# Shaping a minibinder for an I36 family peptidase inhibitor

The starting design is a 65-residue minibinder that lays its β-strands and loops against the target, a peptidase inhibitor family I36 protein from Streptosporangiaceae.

Target: MIRKLVATTAALLAGATLFVTPASAGAAAFDPNPTIGGNGQAVPAPHYATGARGVSAPSYLPSCPFQRVCIAVLDYQDANINTWKIYDLYQCGDYSFYDWHARGWIRNNQSGGAVAVRLNSTWSVLSPTHPVDNRWLDVNWEPAYHFRPC

Starting binder: MIKKLIKRFSNKPTVEFRRDGKTYVLKRFPANDIYMLFLVEGGRLRPVIKYDYKKDKITVVKKNR

Co-folded model of the target and the binder:
């Protein structure tokens, strides 16, 4: 009766799981700082890219999916390995940053001539703005408190 | 002050220590050429100082972010 419980597709449909449902099934996963909050829009789970020592981040960062703007910030949990925490945002609307205090990377692969902007603590747009440019570009997150994909 | 901490800990990539009843973590981030000092609060790392060791620039991180 081995590994059927682990993965297997049919078990998902049948409700055949007699095991205790994880107590946290509906609870949000812990997302340590730096993190991001939405104002009614979904916040995708972050993903991570880790580079070798001495290798510049653009060369090992993943591609940004079409119709997303992808933002990368230092992973504070990283113990000296060049890890970037990445959010692939897909909804227009304002996000708020929590503890984004270093330079990072932005890749705007949205459609329709969307221009992404960083905003300061008083909601003023910061220069430069970030038009569609499907390349990882250097961005300073330090002055930014909020982010508007479009 | 942060430079003295870096020297004291022999440039280790991550160091945890206590001071004045608080727990701090000092981390190196080579991708940005910085050290960052964190205060540990409620299971989170709160940045308090950033040091750019290539430019020799210290930045105090604002609290209410």
């Amino acid at each position: 009766m081995i590994r059927k419980l682990v993965a297997t597709t049919a078990a998902l449909l049948a409700g055949a799981t007699l095991f205790v449902t994880p107590a946290s099934a509906g609870a949000a996963a812990f997302d340590p700082n730096p993190t991001i909050g939405g104002n009614g829009q979904a916040v995708p789970a972050p993903h991570y890219a880790t580079g070798a020592r001495g290798v510049s981040a653009p060369s090992y960062l993943p591609s940004c999916p079409f119709q997303r703007v992808c933002i990368a910030v230092l992973d504070y949990q990283d113990a000296n390995i060049n890890t970037w925490k990445i959010y692939d945002l897909y909804q227009c609307g304002d996000y708020s940053f929590y503890d984004w205090h270093a330079r990072g990377w932005i890749r705007n692969n949205q459609s329709g001539g969307a221009v992404a902007v960083r905003l300061n603590s008083t909601w003023s747009v910061l220069s430069p703005t970030h038009p569609v440019d499907n390349r990882w570009l250097d961005v300073n997150w330090e002055p930014a408190y909020h982010f508007r994909p479009c | 002050m942060i430079k003295k901490l870096i020297k004291r800990f022999s440039n280790k990539p991550t160091v945890e220590f206590r001071r004045d009843g608080k727990t701090y973590v000092l981390k190196r981030f080579p991708a940005n050429d910085i050290y960052m000092l964190f205060l540990v609060e409620g299971g989170r790392l709160r940045p308090v100082i950033k040091y750019d060791y290539k430019k020799d620039k210290i930045t105090v991180v604002k609290k209410n972010r």

The binder's Phe29, Met36, Phe38, Leu45 and Pro47 gather around target Tyr76. To one side, binder Ala31 and Asn32 meet target Asn82, Leu74 and Arg103. To the other, binder Lys50, Val61 and Arg65 reach the region of target His101 and Glu142.

All structures here, and all verdicts on binding, are computed rather than measured. Each step mutates the current lead, the best design so far, and is compared with it.

## The binder's second strand and nearby loops

Q: Step 1. Is the F29D, K50Y variant predicted to hold the target more tightly?

A: Seemingly not; its modelled grip loosens greatly, and it cannot be placed reliably. Binder Phe29 rests against target Leu74 and Tyr76, while binder Lys50 forms a salt bridge with target Glu142. A charge on the hydrophobic patch or the loss of that bridge could each be responsible.

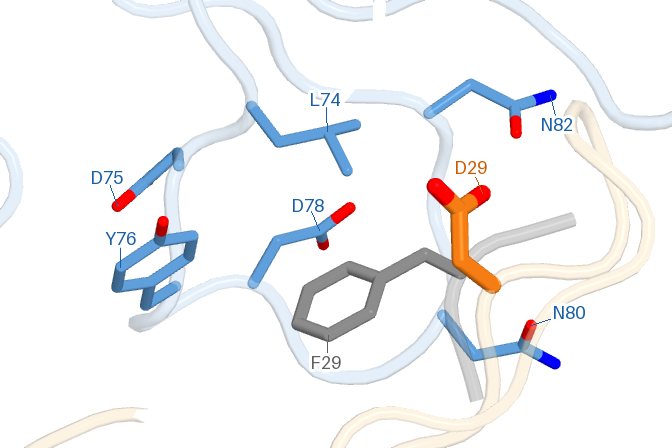
F29D laid onto the earlier pose, with the old side chain gray, the new one orange and target residues, including Leu74 and Tyr76, blue. These views use one predicted model apiece and draw its polar contacts as dashes; the discussion ignores those that don't recur across predictions.

Q: Step 2. What's the likely effect of A31V?

A: A large predicted loss in binding. Binder Ala31 touches target Asn82 and hydrogen-bonds to it through its own backbone. The variant has no dependable pose, but a branched valine may crowd this loop.

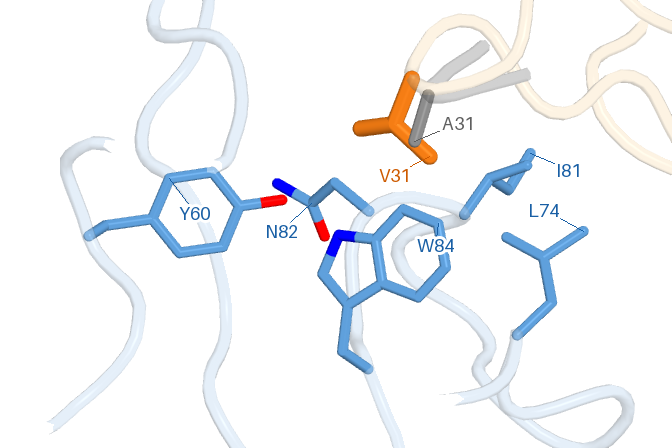
A31V near target Leu74, Asn82 and Trp84.

Q: Step 3. Would F29Y tighten or loosen the modelled grip?

A: Loosen it greatly, by prediction. The ring keeps target Leu74 but trades Tyr76 for Ile81. The binder shifts, and its Lys27 and Arg65 lose polar contacts. The added hydroxyl apparently fits poorly in this hydrophobic spot.

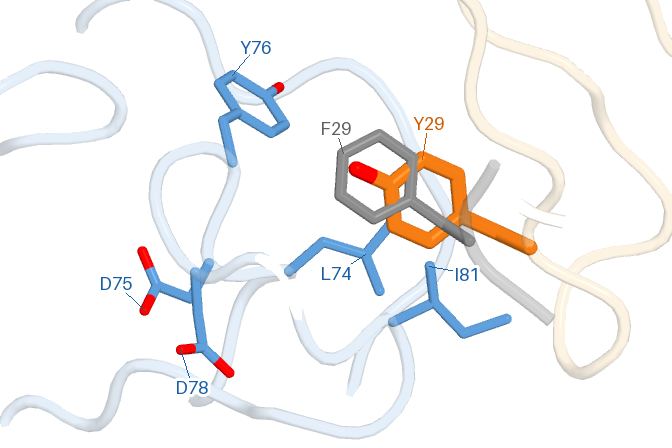
F29Y beside target Leu74, Tyr76 and Ile81.

Q: Step 4. Is the N32F variant expected to hold on more tightly?

A: Seemingly not; predicted binding falls sharply. Binder Asn32 touches target Leu74 and hydrogen-bonds to the backbone of target Arg103. A phenyl ring cannot make that bond and may be too bulky, though no trustworthy pose confirms this.

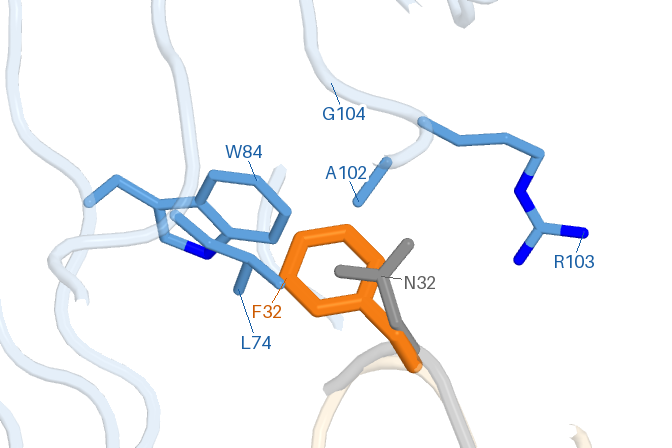
N32F laid onto the earlier pose, near target Leu74, Trp84 and Arg103.

Q: Step 5. What's the likely effect of P13D?

A: A predicted gain in binding. In a binder loop, Pro13 touches target Asn80; the aspartate instead forms a salt bridge with target Arg53 and meets Ile81. Binder Phe29 also reaches target Ile81. These additions plausibly outweigh polar contacts lost by binder Lys27 and Arg65. The variant becomes the current lead.

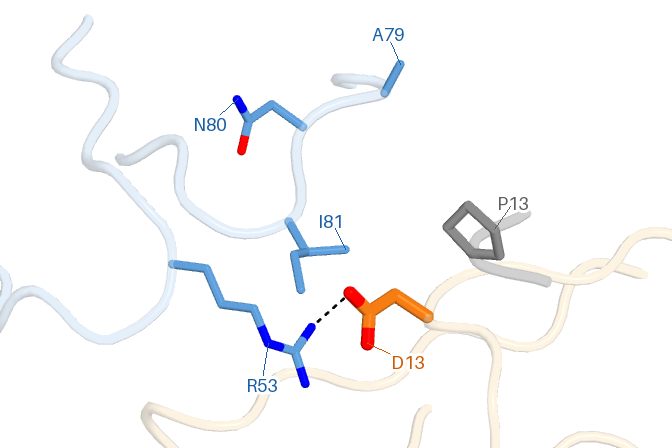
P13D near target Arg53, Asn80 and Ile81.

Q: Step 6. With binder Asp13 in place, would A31V tighten or loosen the modelled grip?

A: Loosen it, again by a large predicted margin. Binder Ala31 now only grazes target Trp84, whereas valine sits against it. That added contact does not explain the loss, but both attempts suggest that this loop prefers the smaller residue.

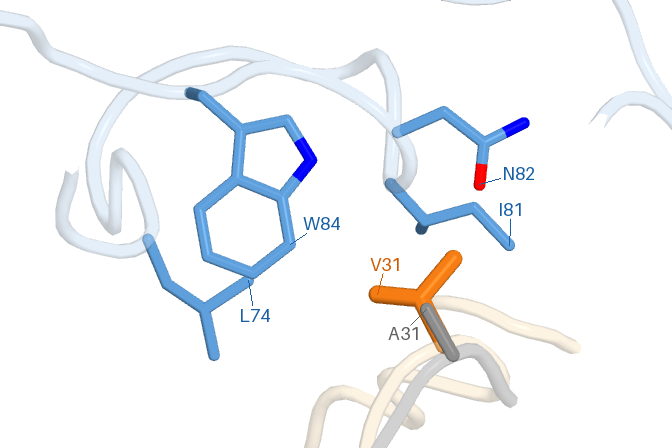
A31V beside target Asn82 and Trp84.

## Around target Tyr76 and His101

Q: Step 7. Is the M36I variant predicted to hold on more tightly?

A: Seemingly not; its computed grip is far weaker and its placement uncertain. Met36, on the binder's third strand, leans on target Tyr76. Flexible methionine may follow that ring in a way that shorter, branched isoleucine cannot.

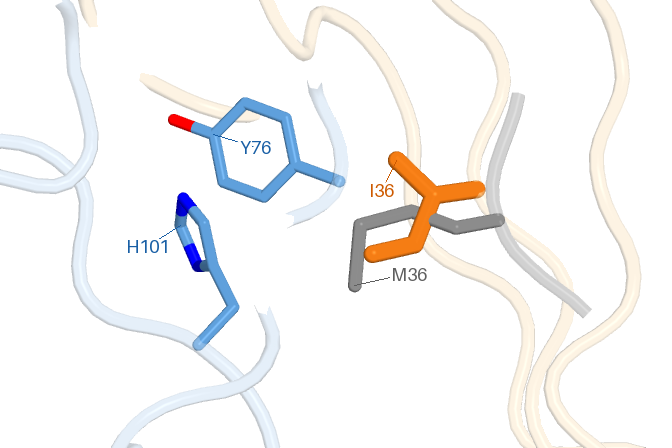
M36I near target Tyr76 and His101.

Q: Step 8. What's the likely effect of M36Y with P47Q?

A: A large predicted loss, with no reliable pose. Both original residues touch target Tyr76, and Pro47, on the binder's fourth strand, also meets target Asp99 and His101. Larger, more polar side chains may disturb this cluster, but neither mutation can be singled out.

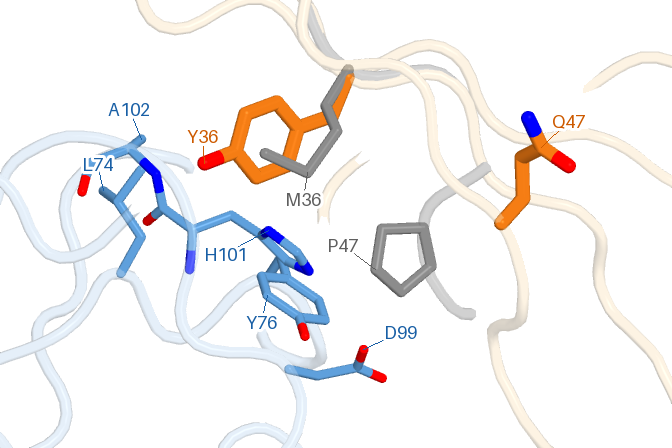
P47Q and M36Y laid onto the earlier pose, near target Tyr76, Asp99 and His101.

Q: Step 9. Would V61Q tighten or loosen the modelled grip?

A: Loosen it greatly, the prediction says. Val61, in the binder's tail, lies against target His101. A longer, polar glutamine may suit that ring less than compact valine does, although the variant's placement is too uncertain to tell.

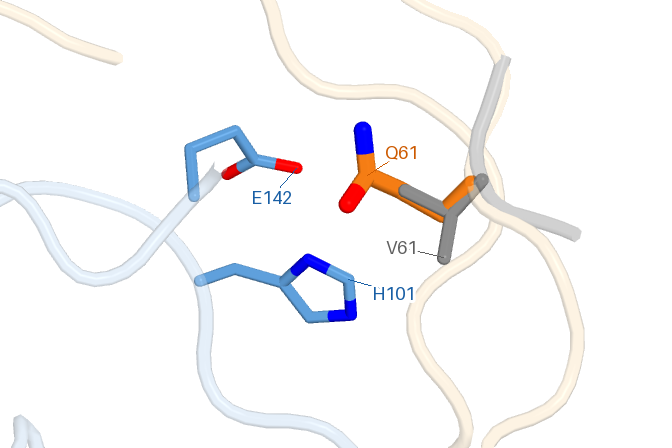
V61Q laid onto the earlier pose, near target His101 and Glu142.

Q: Step 10. Is the F38Q variant expected to hold on more tightly?

A: Seemingly not; predicted binding drops steeply. Phe38, on the binder's third strand, presses against target Tyr76, whereas glutamine hydrogen-bonds to that residue's backbone. Binder Pro47 also loses target Asp99. The new bond, even with contacts gained elsewhere, appears a poor substitute for aromatic packing.

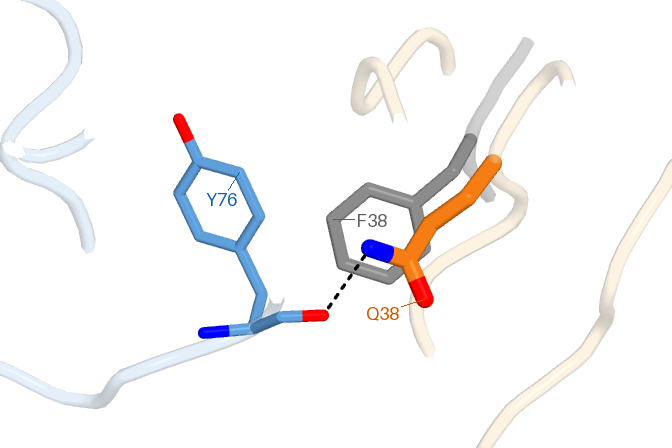
F38Q beside target Tyr76.

Q: Step 11. What's the likely effect of R28M with P47R?

A: A large predicted loss, leaving no credible pose. Binder Arg28 lies near target Arg53, so methionine should relieve a repulsion. However, a long, charged arginine may not fit where binder Pro47 nestles among target Tyr76, Asp99 and His101. Neither mutation is tested alone.

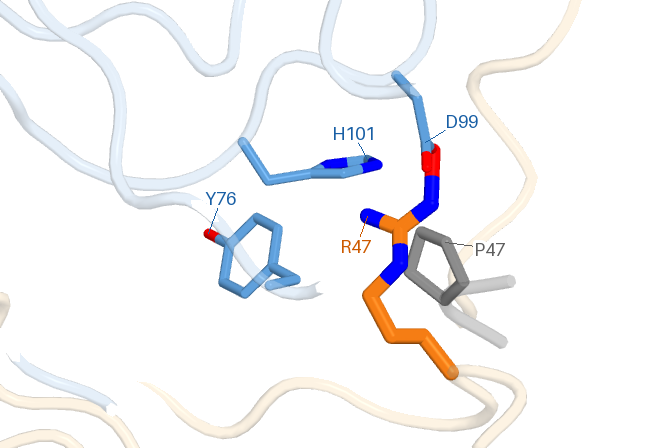
P47R near target Tyr76, Asp99 and His101.

## Around target Arg103 and Glu142

Q: Step 12. Would N32I with K50W tighten or loosen the modelled grip?

A: Tighten it, by prediction. Binder Asn32 contacts only target Arg103 in the current lead; isoleucine reaches target Leu74, Trp84, Arg103 and Trp105, and its backbone hydrogen-bonds to Arg103. Binder Trp50 gives up lysine's salt bridge to target Glu142 but hydrogen-bonds to that residue and lies against it, Ala102 and Arg103.

The pose shifts: binder Asp52 pairs with target Arg103, while binder Val61 leaves target His101. Broader hydrophobic contact probably helps, though the credit belongs to the pair. Both mutations join P13D in the current lead.

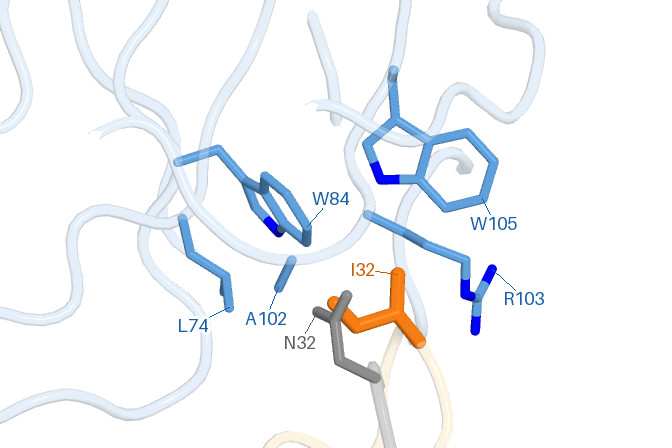
N32I among target Leu74, Trp84, Arg103 and Trp105.

Q: Step 13. Is the F38E, T59V variant predicted to hold on more tightly?

A: Seemingly not; its computed grip loosens greatly, with no clear pose. Glutamate replaces the ring against target Tyr76 with a charge, and valine removes the hydroxyl of binder Thr59 beside target Glu142. The result echoes F38Q, but either mutation could contribute.

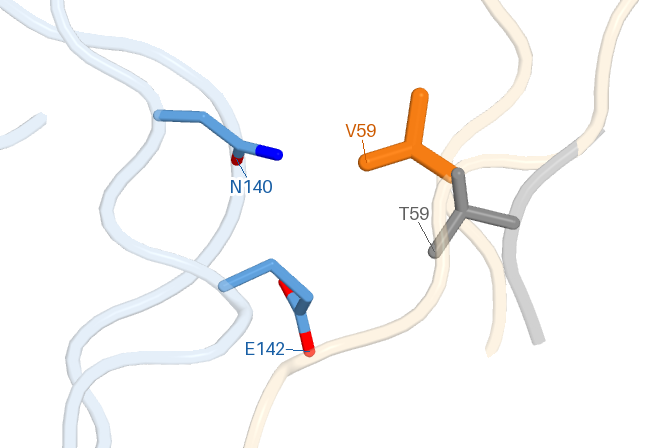
T59V laid onto the earlier pose, near target Asn140 and Glu142.

Q: Step 14. What's the likely effect of P30Y with W50K?

A: A predicted loss in binding. Binder Tyr30 keeps proline's contact with target Ile81 and adds a hydrogen bond to target Arg53. Lysine restores the bridge to target Glu142 but lacks tryptophan's broad contact. As the binder shifts, its Ile32 loses target Trp105, and its Ile32 and Asp52 lose their bonds to target Arg103. This suggests a supporting role for binder Trp50 without isolating it.

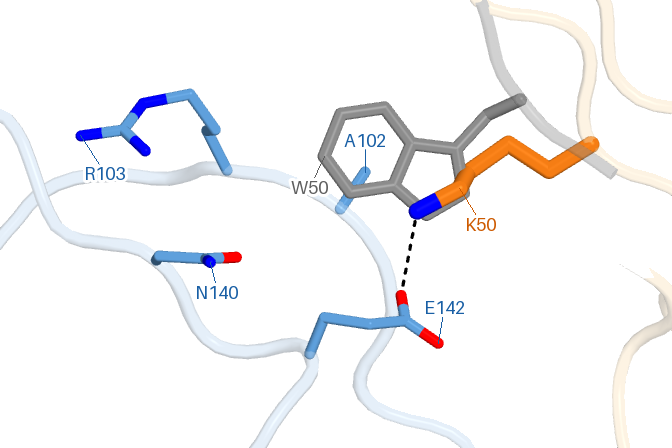
W50K near target Ala102, Arg103 and Glu142.

## Around target Ile81

Q: Step 15. Would F29W tighten or loosen the modelled grip?

A: Loosen it, the prediction says. Tryptophan keeps phenylalanine's contacts with target Leu74, Tyr76 and Ile81, and adds a hydrogen bond to the Ile81 backbone. The contacts do not explain the loss, though a shifted pose hints that the larger ring is awkward to accommodate.

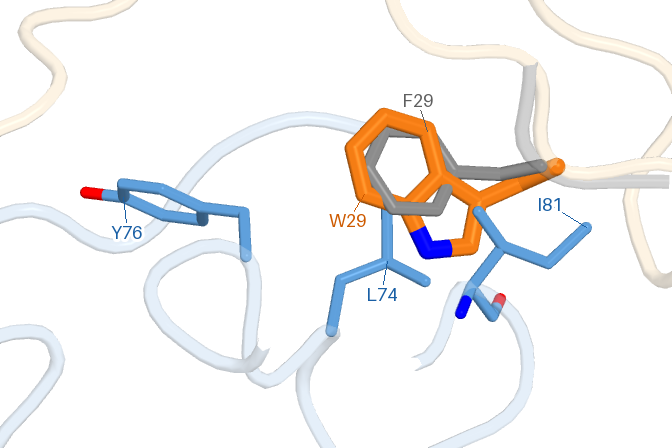
F29W with the old binder laid onto the new pose, near target Leu74, Tyr76 and Ile81.

Q: Step 16. Is the F29W, F38M variant expected to hold on more tightly?

A: Seemingly not; its predicted grip loosens. Binder Met38 still touches target Tyr76, but binder positions 13, 29 and 30 all lose target Ile81. Uncovering that residue may be costly. Since F29W alone is also unfavorable, methionine's own effect is unclear.

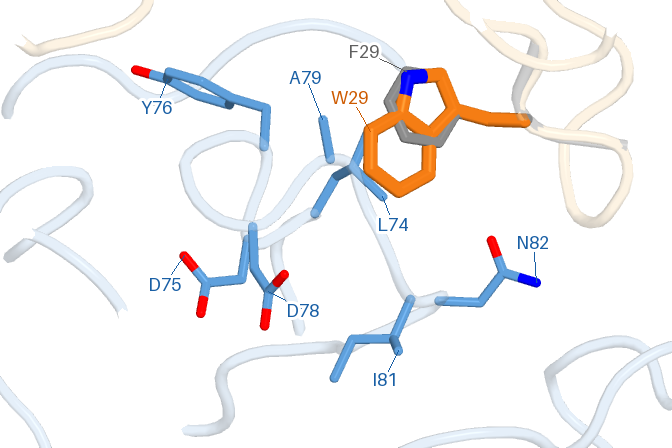
F29W with the old binder laid onto the new pose, near target Leu74, Tyr76, Ala79 and Ile81.

Q: Step 17. What's the likely effect of P30V?

A: No real change in predicted binding. Binder Pro30 touches target Ile81, while valine makes no lasting contact, so this particular contact seems dispensable. The current lead keeps proline.

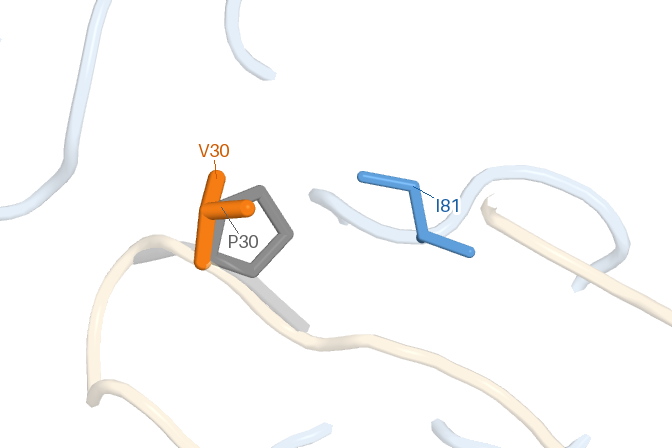
P30V near target Ile81.

## The binder's tail

Q: Step 18. Would F29Y with R65G tighten or loosen the modelled grip?

A: Loosen it, by prediction. Binder Tyr29 again loses target Tyr76. Glycine gives up arginine's contacts with target Tyr98, Asp99 and Tyr145, and binder Lys63 loses target Trp100, His101 and Trp141. A floppier tail may contribute, but F29Y was already unfavorable alone.

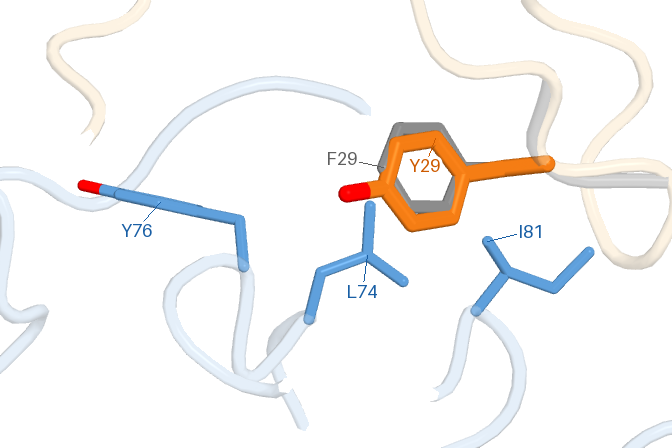
F29Y beside target Leu74, Tyr76 and Ile81.

Q: Step 19. Is the R65K variant predicted to hold on more tightly?

A: Seemingly not; its modelled grip stays similar. Like arginine, lysine touches target Tyr145 and pairs backbones with target Asp99. It also hydrogen-bonds to the target backbone at Trp100, Trp141, Glu142 and Ala144. The pose shifts and binder Ile32 loses target Leu74 and Trp105, perhaps offsetting those additions. The current lead keeps arginine.

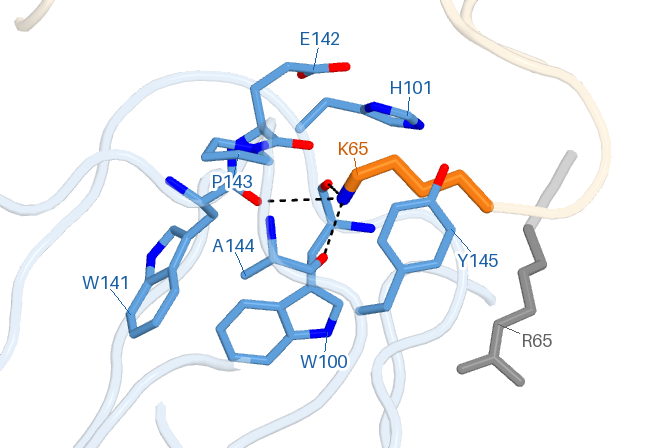
R65K near target Trp100, His101, Glu142 and Tyr145.

## The whole interface

The best design is the one from step 12, carrying P13D, N32I and K50W. It is predicted to bind far better than the start, and its interface is modelled with confidence.

Final binder: MIKKLIKRFSNKDTVEFRRDGKTYVLKRFPAIDIYMLFLVEGGRLRPVIWYDYKKDKITVVKKNR

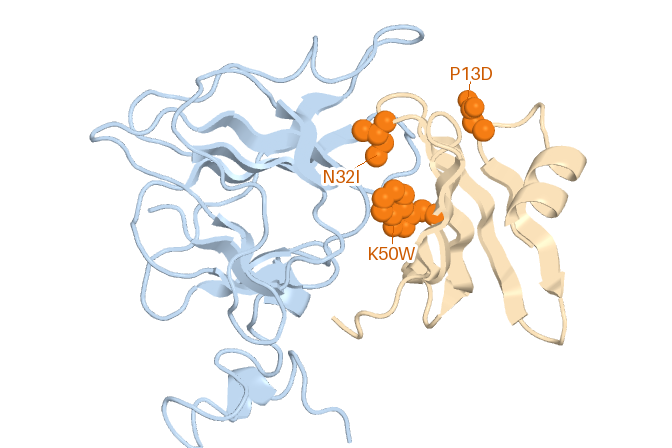
The final complex, with the target pale blue, the binder pale orange and the side chains changed by P13D, N32I and K50W as orange spheres.

The predictions favor a hydrophobic center around target Tyr76, built from binder Phe29, Phe38 and Pro47. Phenylalanine beats both tyrosine and tryptophan at binder position 29, and beats glutamine at 38. Beside this center, they favor binder Ile32 and Trp50 together: an aliphatic side chain against target Leu74, Trp84 and Trp105, and a broad aromatic one across target Ala102, Arg103 and Glu142.

At the edges, they favor aspartate at binder position 13, although its salt bridge to target Arg53 is absent from the final model, where it touches target Ile81. Binder Asp52 complements target Arg103, and binder Lys63 bonds to the target's backbone. Arginine and lysine serve about equally at binder position 65, as do proline and valine at 30.

The predictions argue against valine at binder position 31, phenylalanine at 32, isoleucine at 36 and glutamine at 61. Long polar replacements for binder Pro47 also fare badly, though they are only tested in pairs. Above all, they favor preserving the close nonpolar fit around target Tyr76 over trading it for an extra hydrogen bond.